# Recognizing a hemerythrin-like domain with a helical minibinder

How can a pair of helices complement a surface where charged side chains, exposed backbone and small hydrophobic groups lie side by side? That is the problem posed by this site on a hemerythrin-like domain-containing protein from Oscillospiraceae, approached here with a 75-residue minibinder.

Target sequence: MKWTEDLSVGVELIDTEHKSLINAVNELFDACSKGMGRKKIAETLEFMRNYINTHFSDEEKLQRECGYPDYQNHRTYHANFVEKVNEYSKRLSDEGPNIALVADFNNFVTDWLINHISREDKKIGLYIMQKNSNV

Starting binder: GPETPAERRARRRERRRVAREGDRLMDDFERSYARIEDENAGDPAATEREHARLRAKVMPRLRDYMDQAAALADD

Here is the predicted structure of the unmutated complex.
Amino acid sequence: MKWTEDLSVGVELIDTEHKSLINAVNELFDACSKGMGRKKIAETLEFMRNYINTHFSDEEKLQRECGYPDYQNHRTYHANFVEKVNEYSKRLSDEGPNIALVADFNNFVTDWLINHISREDKKIGLYIMQKNSNV
Amino acid sequence: GPETPAERRARRRERRRVAREGDRLMDDFERSYARIEDENAGDPAATEREHARLRAKVMPRLRDYMDQAAALADD
């Protein structure tokens, strides 16, 4: 998963946080390339649980401050992601580390982050830009 | 068409087989990765050359096991 400028939402704090989340996913993938993916998954899930709440709080604050009209739906998407991460954490506890868990989590989180950034977070950035330009 | 119960059981069984084979490959890869570090201690260039060779040999097959396991998942 690679940062590209078309993923920028026009807000430095949020772009920085998106880069950190992408980096965490890439660190798991890099650990897999060294045969260490099963050892890394627990750290990645813990990072995701802690950092994603901070990230979502920052986004939601931005949405409230600019009056973003789709705020409630955006919060629902965030809550659903947190629930999924907790489900993967429970699966780790129940099964122990294994490659099927790593593969399933990698696919889920990669697809979710790209889709969420490209569709939902970009809308917030465009809304702010449009509002500031009074067009 | 819709997946039958027998097809679902077969898919889940195949997923478990693929996951076990992938985990064994990862175990072997991890051991070989560490052995290269020991055998080439003090020579970072040789260590990276041998690690790169090992990754090139193993990673395509590991990725294939991971992709297969994901494709066989429920949902």

All structures and binding effects described here are computed rather than measured. Each mutant is compared with the baseline, the best design up to that point, and edits always refer to the binder.

## R15V

R15V, in helix 1, underperforms the starting design by a wide margin in silico. Binder R15 forms a salt bridge with target D104, despite lying near the like-charged target R91. Valine cannot pair charges, and the mutant has no reliable predicted pose, suggesting that the attraction outweighs the repulsion.

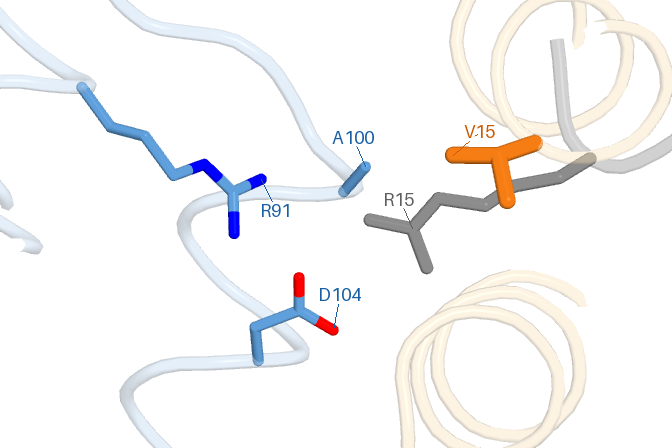
R15V with target R91, A100 and D104, showing the old side chain in gray, the new in orange and target residues in blue. Each close-up shows one of several predicted models, with close polar atoms joined by dashes; the text counts only contacts that most of the models share.

## F29R and M66Y

Together, F29R in helix 1 and M66Y in helix 2 are expected to hurt greatly. Binder F29 rests on target S33, K34 and G35, and binder M66 on target A103. The mutant cannot be placed with confidence; added charge, added bulk or both could be responsible.

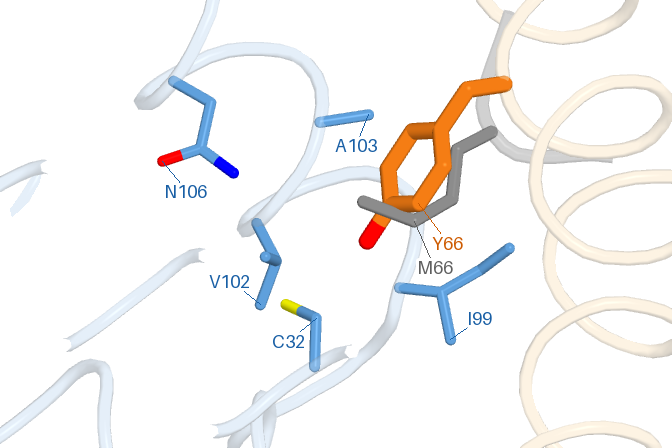
Overlay of M66Y with target C32, I99, V102, A103 and N106.

## A19E

A19E, in helix 1, underperforms severely in silico. The alanine only grazes target I99 and A100. No dependable complex emerges with glutamate, perhaps because this nonpolar patch offers a carboxylate no replacement for water.

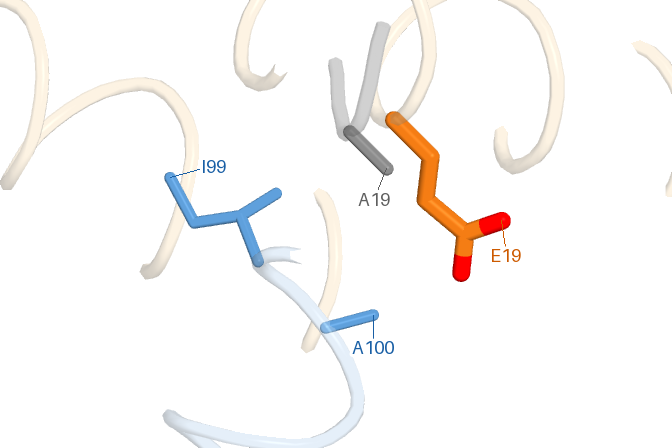
A19E beside target I99 and A100.

## R55Y

R55Y, in helix 2, is expected to hurt. The arginine lies against target S33, while the tyrosine mutant's placement is uncertain. A rigid ring may fit here less readily than a flexible, charged chain.

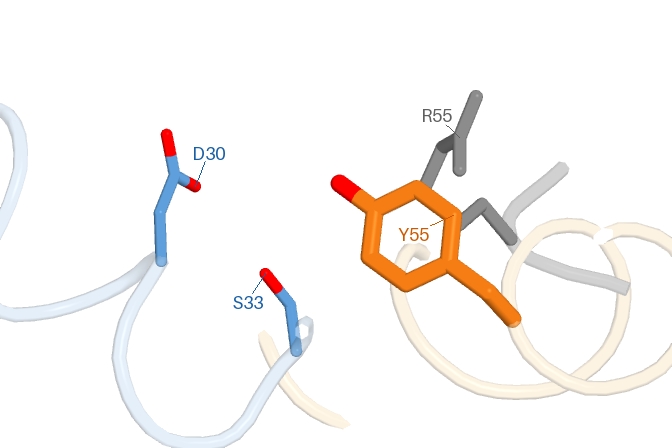
R55Y beside target D30 and S33.

## Y33W and A69L

Combining Y33W in helix 1 with A69L in helix 2 outperforms the baseline by a wide margin in silico. Tryptophan keeps the tyrosine's contact with target K34, while leucine reaches target I99 as well as the A100 that alanine touches. Binder M26 loses target I99, and binder E30 loses target M36 and its salt bridge to K39. Greater nonpolar burial plausibly compensates, though neither edit can be credited alone. Both are carried forward.

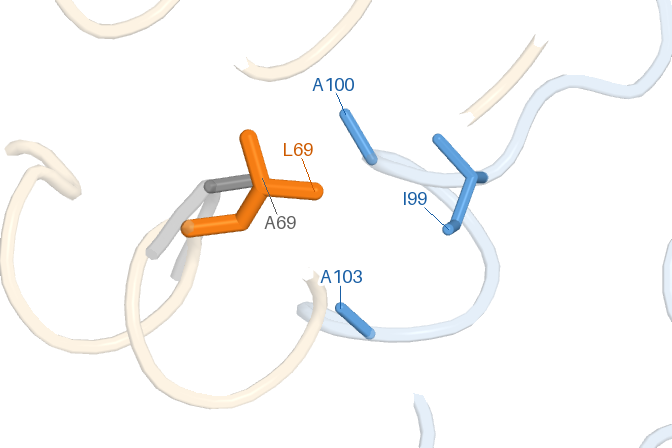
A69L with target I99, A100 and A103.

## D23L

The helix 1 edit D23L is expected to hurt badly. The aspartate pairs with target R38, touches target N98 and I99, and hydrogen-bonds to the latter's backbone. Leucine has a similar shape but can make neither polar interaction, which may explain why no convincing pose is found.

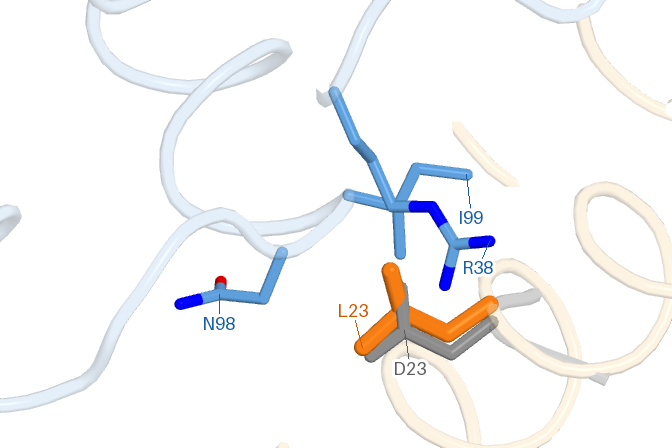
Overlay of D23L with target R38, N98 and I99.

## M26D

With M26D in helix 1, the mutant outperforms the baseline in silico. Aspartate retains the methionine's contacts with target G35 and R38, adds target I99, and forms a salt bridge to R38. Binder D23 gives up its own bridge to that arginine, while binder E30 regains target M36 and K39. An acid appears to suit this basic stretch, and M26D joins the baseline.

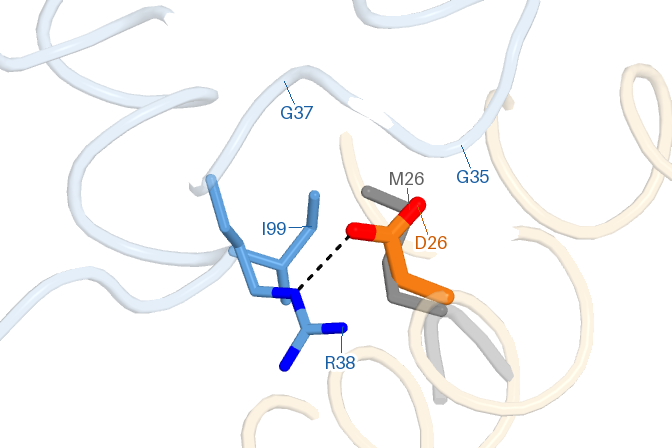
M26D with target G35, G37, R38 and I99.

## W33Q and M66S

The pair W33Q and M66S underperforms heavily in silico. Glutamine trades the tryptophan's packing against target K34 for glancing contact with target M36 and K39. Serine makes no lasting contact where methionine covers target I99, V102 and A103. Binder F29 also leaves target S33 and K34. Lost packing probably outweighs gains elsewhere, but each edit's share is unknown.

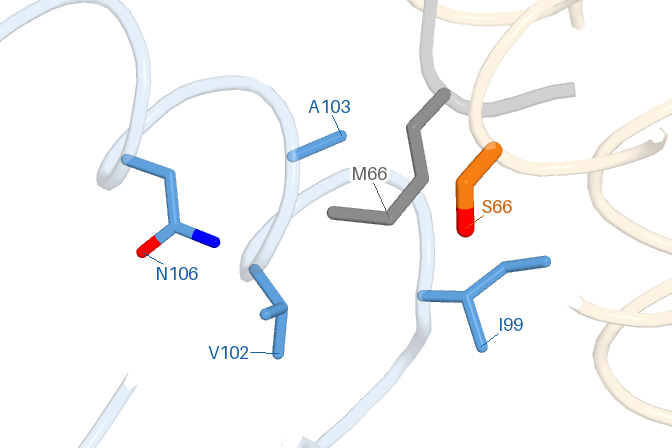
M66S with target I99, V102, A103 and N106.

## G22A

G22A, in helix 1, roughly matches the baseline in silico. The new methyl group meets target I99, which glycine scarcely reaches, but binder D23 stops packing against that residue. The changes may cancel, and the baseline keeps glycine.

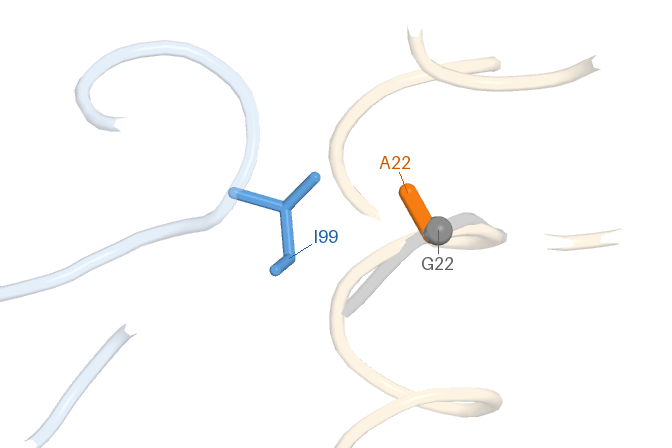
G22A beside target I99.

## M59I

In helix 2, M59I underperforms in silico. Both side chains touch target S33, but binder L62 loses contact with target I99. Isoleucine's branching near the backbone may disturb neighboring packing while offering the serine no polar partner.

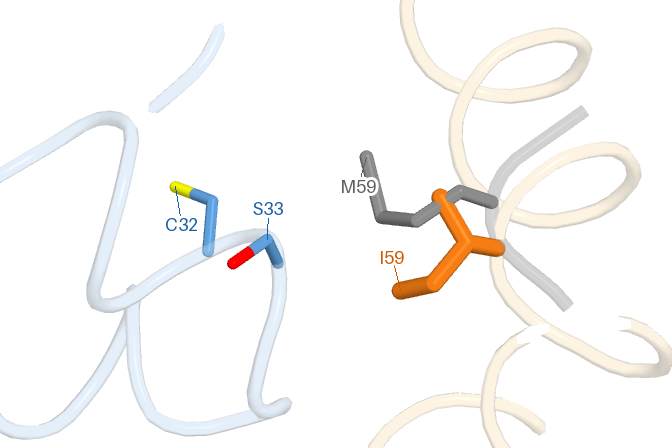
M59I beside target C32 and S33.

## R15Q and D23M

R15Q with D23M is expected to hurt substantially. Glutamine removes the charge that pairs with target D104, and methionine removes the carboxylate that bonds to the backbone of target I99. Either loss could account for the lack of a credible pose.

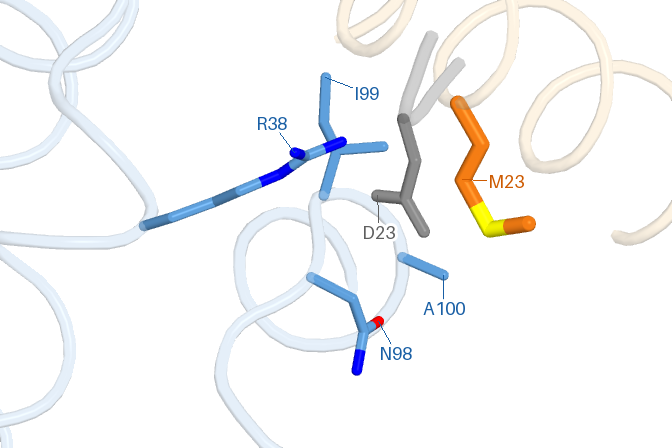
D23M with target R38, N98, I99 and A100.

## R15Q and R55L

The mutant carrying R15Q and R55L underperforms sharply in silico. In the baseline, binder R15 pairs with target D104, while binder R55 touches target S33 and hydrogen-bonds to its backbone. Without these arginines the docking is uncertain, as it is when either is replaced singly.

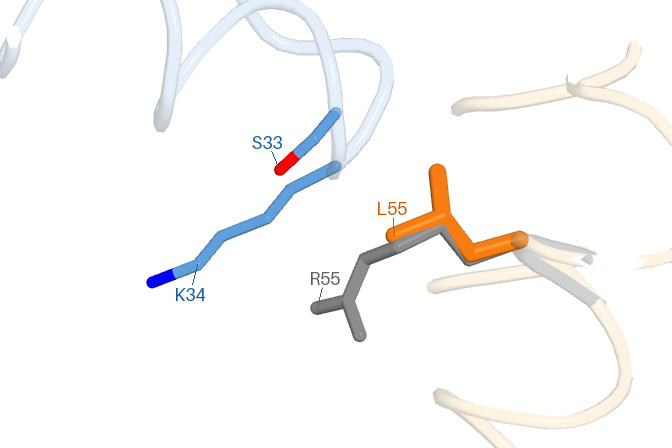
Overlay of R55L with target S33 and K34.

## M59D

M59D is expected to help. Where methionine simply leans on target S33, aspartate hydrogen-bonds to it and contacts target F29. Binder D23 recovers its salt bridge to target R38, and binder D26 bonds to the backbone of target G37, although binder D23 and F29 each shed some packing. Given the isoleucine result, a polar partner for the serine seems the likely advantage. M59D is carried forward.

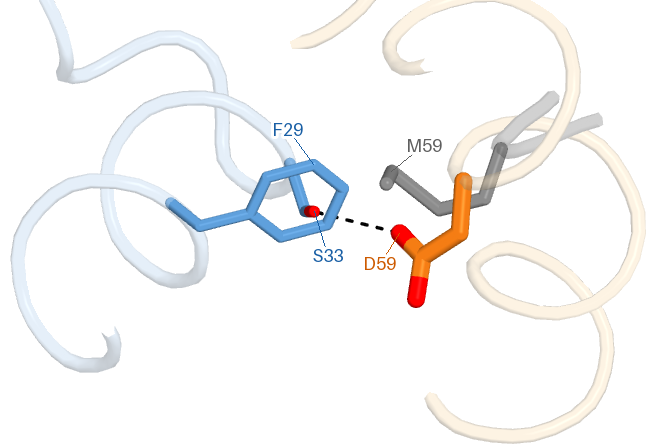
Overlay of M59D with target F29 and S33.

## D23S

In silico, D23S underperforms by a large margin. The aspartate engages both the charge of target R38 and the backbone of target I99, whereas serine merely brushes those residues. Binder D26 also loses its bond to target G37 and its packing against R38. Polarity alone appears insufficient here.

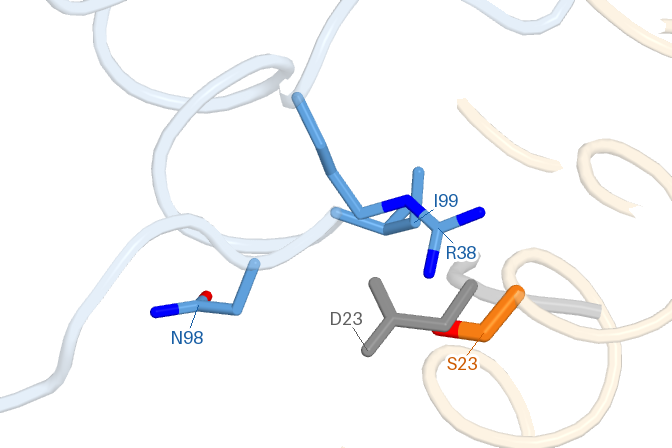
D23S with target R38, N98 and I99.

## W33L and L69H

Made together, W33L and L69H are expected to hurt greatly. One removes the aromatic face lying against target K34; the other sets a polar ring where leucine meets target A100. No trustworthy pose results, and the two effects cannot be separated.

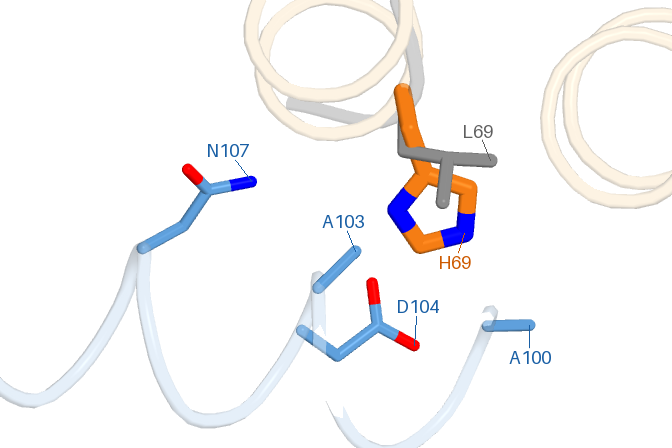
Overlay of L69H with target A100, A103, D104 and N107.

## F29H and E30Y

The adjacent helix 1 edits F29H and E30Y underperform in silico. Binder F29 sits against target S33, while histidine only skims target C32 through G35. Tyrosine keeps the glutamate's contact with target G35 and adds M36, but forfeits the salt bridge to target K39. Looser packing, lost charge or both may matter.

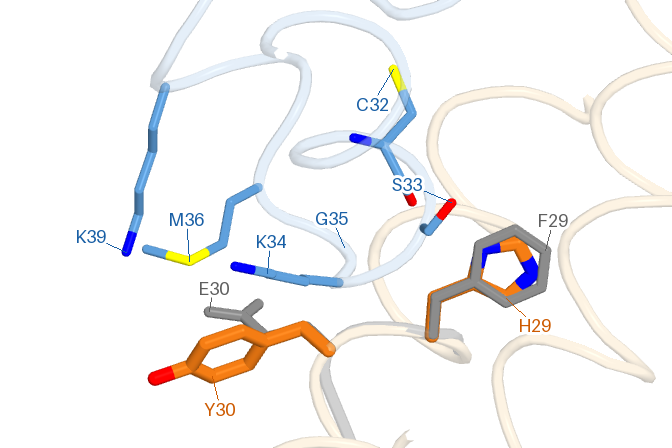
F29H and E30Y with target C32, S33, K34, G35, M36 and K39.

## D26E

D26E is expected to make little difference. Both acids pair with target R38, and the longer glutamate extends backbone hydrogen bonding from target G37 to M36 and R38. Binder R55, however, loses its hydrogen bond to target S33. Charge may count for more than length at this position, and aspartate stays.

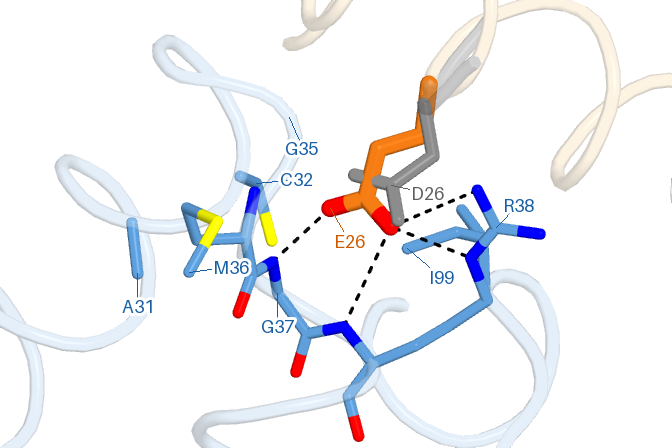
D26E with target G35, M36, G37, R38 and I99.

## R55N and M66L

R55N combined with M66L, both in helix 2, underperforms severely in silico. Binder R55 now pairs with target D30 and hydrogen-bonds to target S33. Binder M66 contacts target F29, A103 and N106, and its backbone bonds to target N107. The mutant has no well-defined pose, possibly because one or both shorter side chains lack the reach.

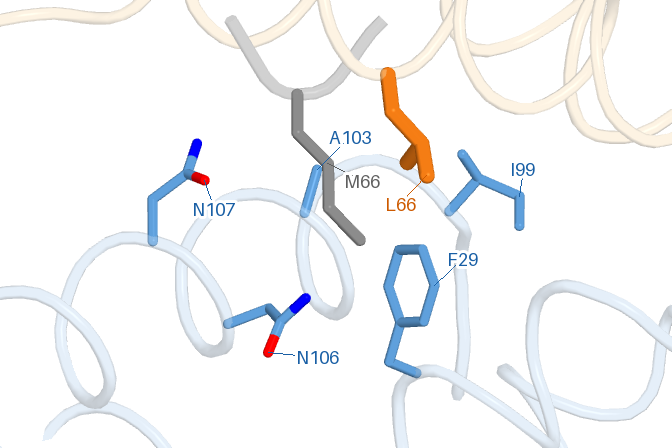
M66L with target F29, I99, A103, N106 and N107.

## The design with M26D, Y33W, M59D and A69L

The best design overall carries these four edits and far outperforms the starting binder in silico.

Final sequence: GPETPAERRARRRERRRVAREGDRLDDDFERSWARIEDENAGDPAATEREHARLRAKVDPRLRDYMDQLAALADD

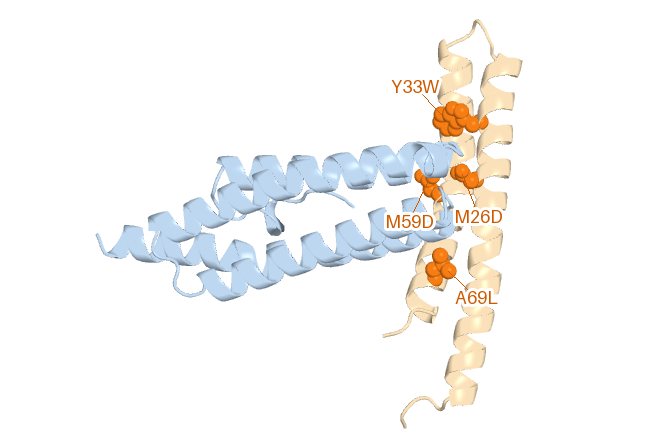
The final complex, with the target pale blue, the binder pale orange and the side chains changed from the start as orange spheres.

## What this target wants from a binder

The predictions favor acids facing target R38 and K39. Binder position 23 is best served by aspartate, which also reaches the backbone of target I99, while position 26 accepts either aspartate or glutamate. Binder D27 and E30 complete this acidic face, though neither is tested alone. Arginines are favored at binder positions 15 and 55, opposite target D104 and D30, and aspartate at 59 gives target S33 a hydrogen-bond partner.

Around these polar contacts, the predictions favor aromatic residues at binder positions 29 and 33, near target S33 and K34, with methionine at 66 and leucine at 69 over target A103 and A100. These preferences rest on paired edits, so they are less certain individually.

The changes predicted to weaken binding, and so to be avoided, are removing the carboxylate at binder position 23, replacing either arginine with a neutral residue, placing glutamate at 19 or isoleucine at 59, and exchanging the large packing residues for smaller or more polar ones.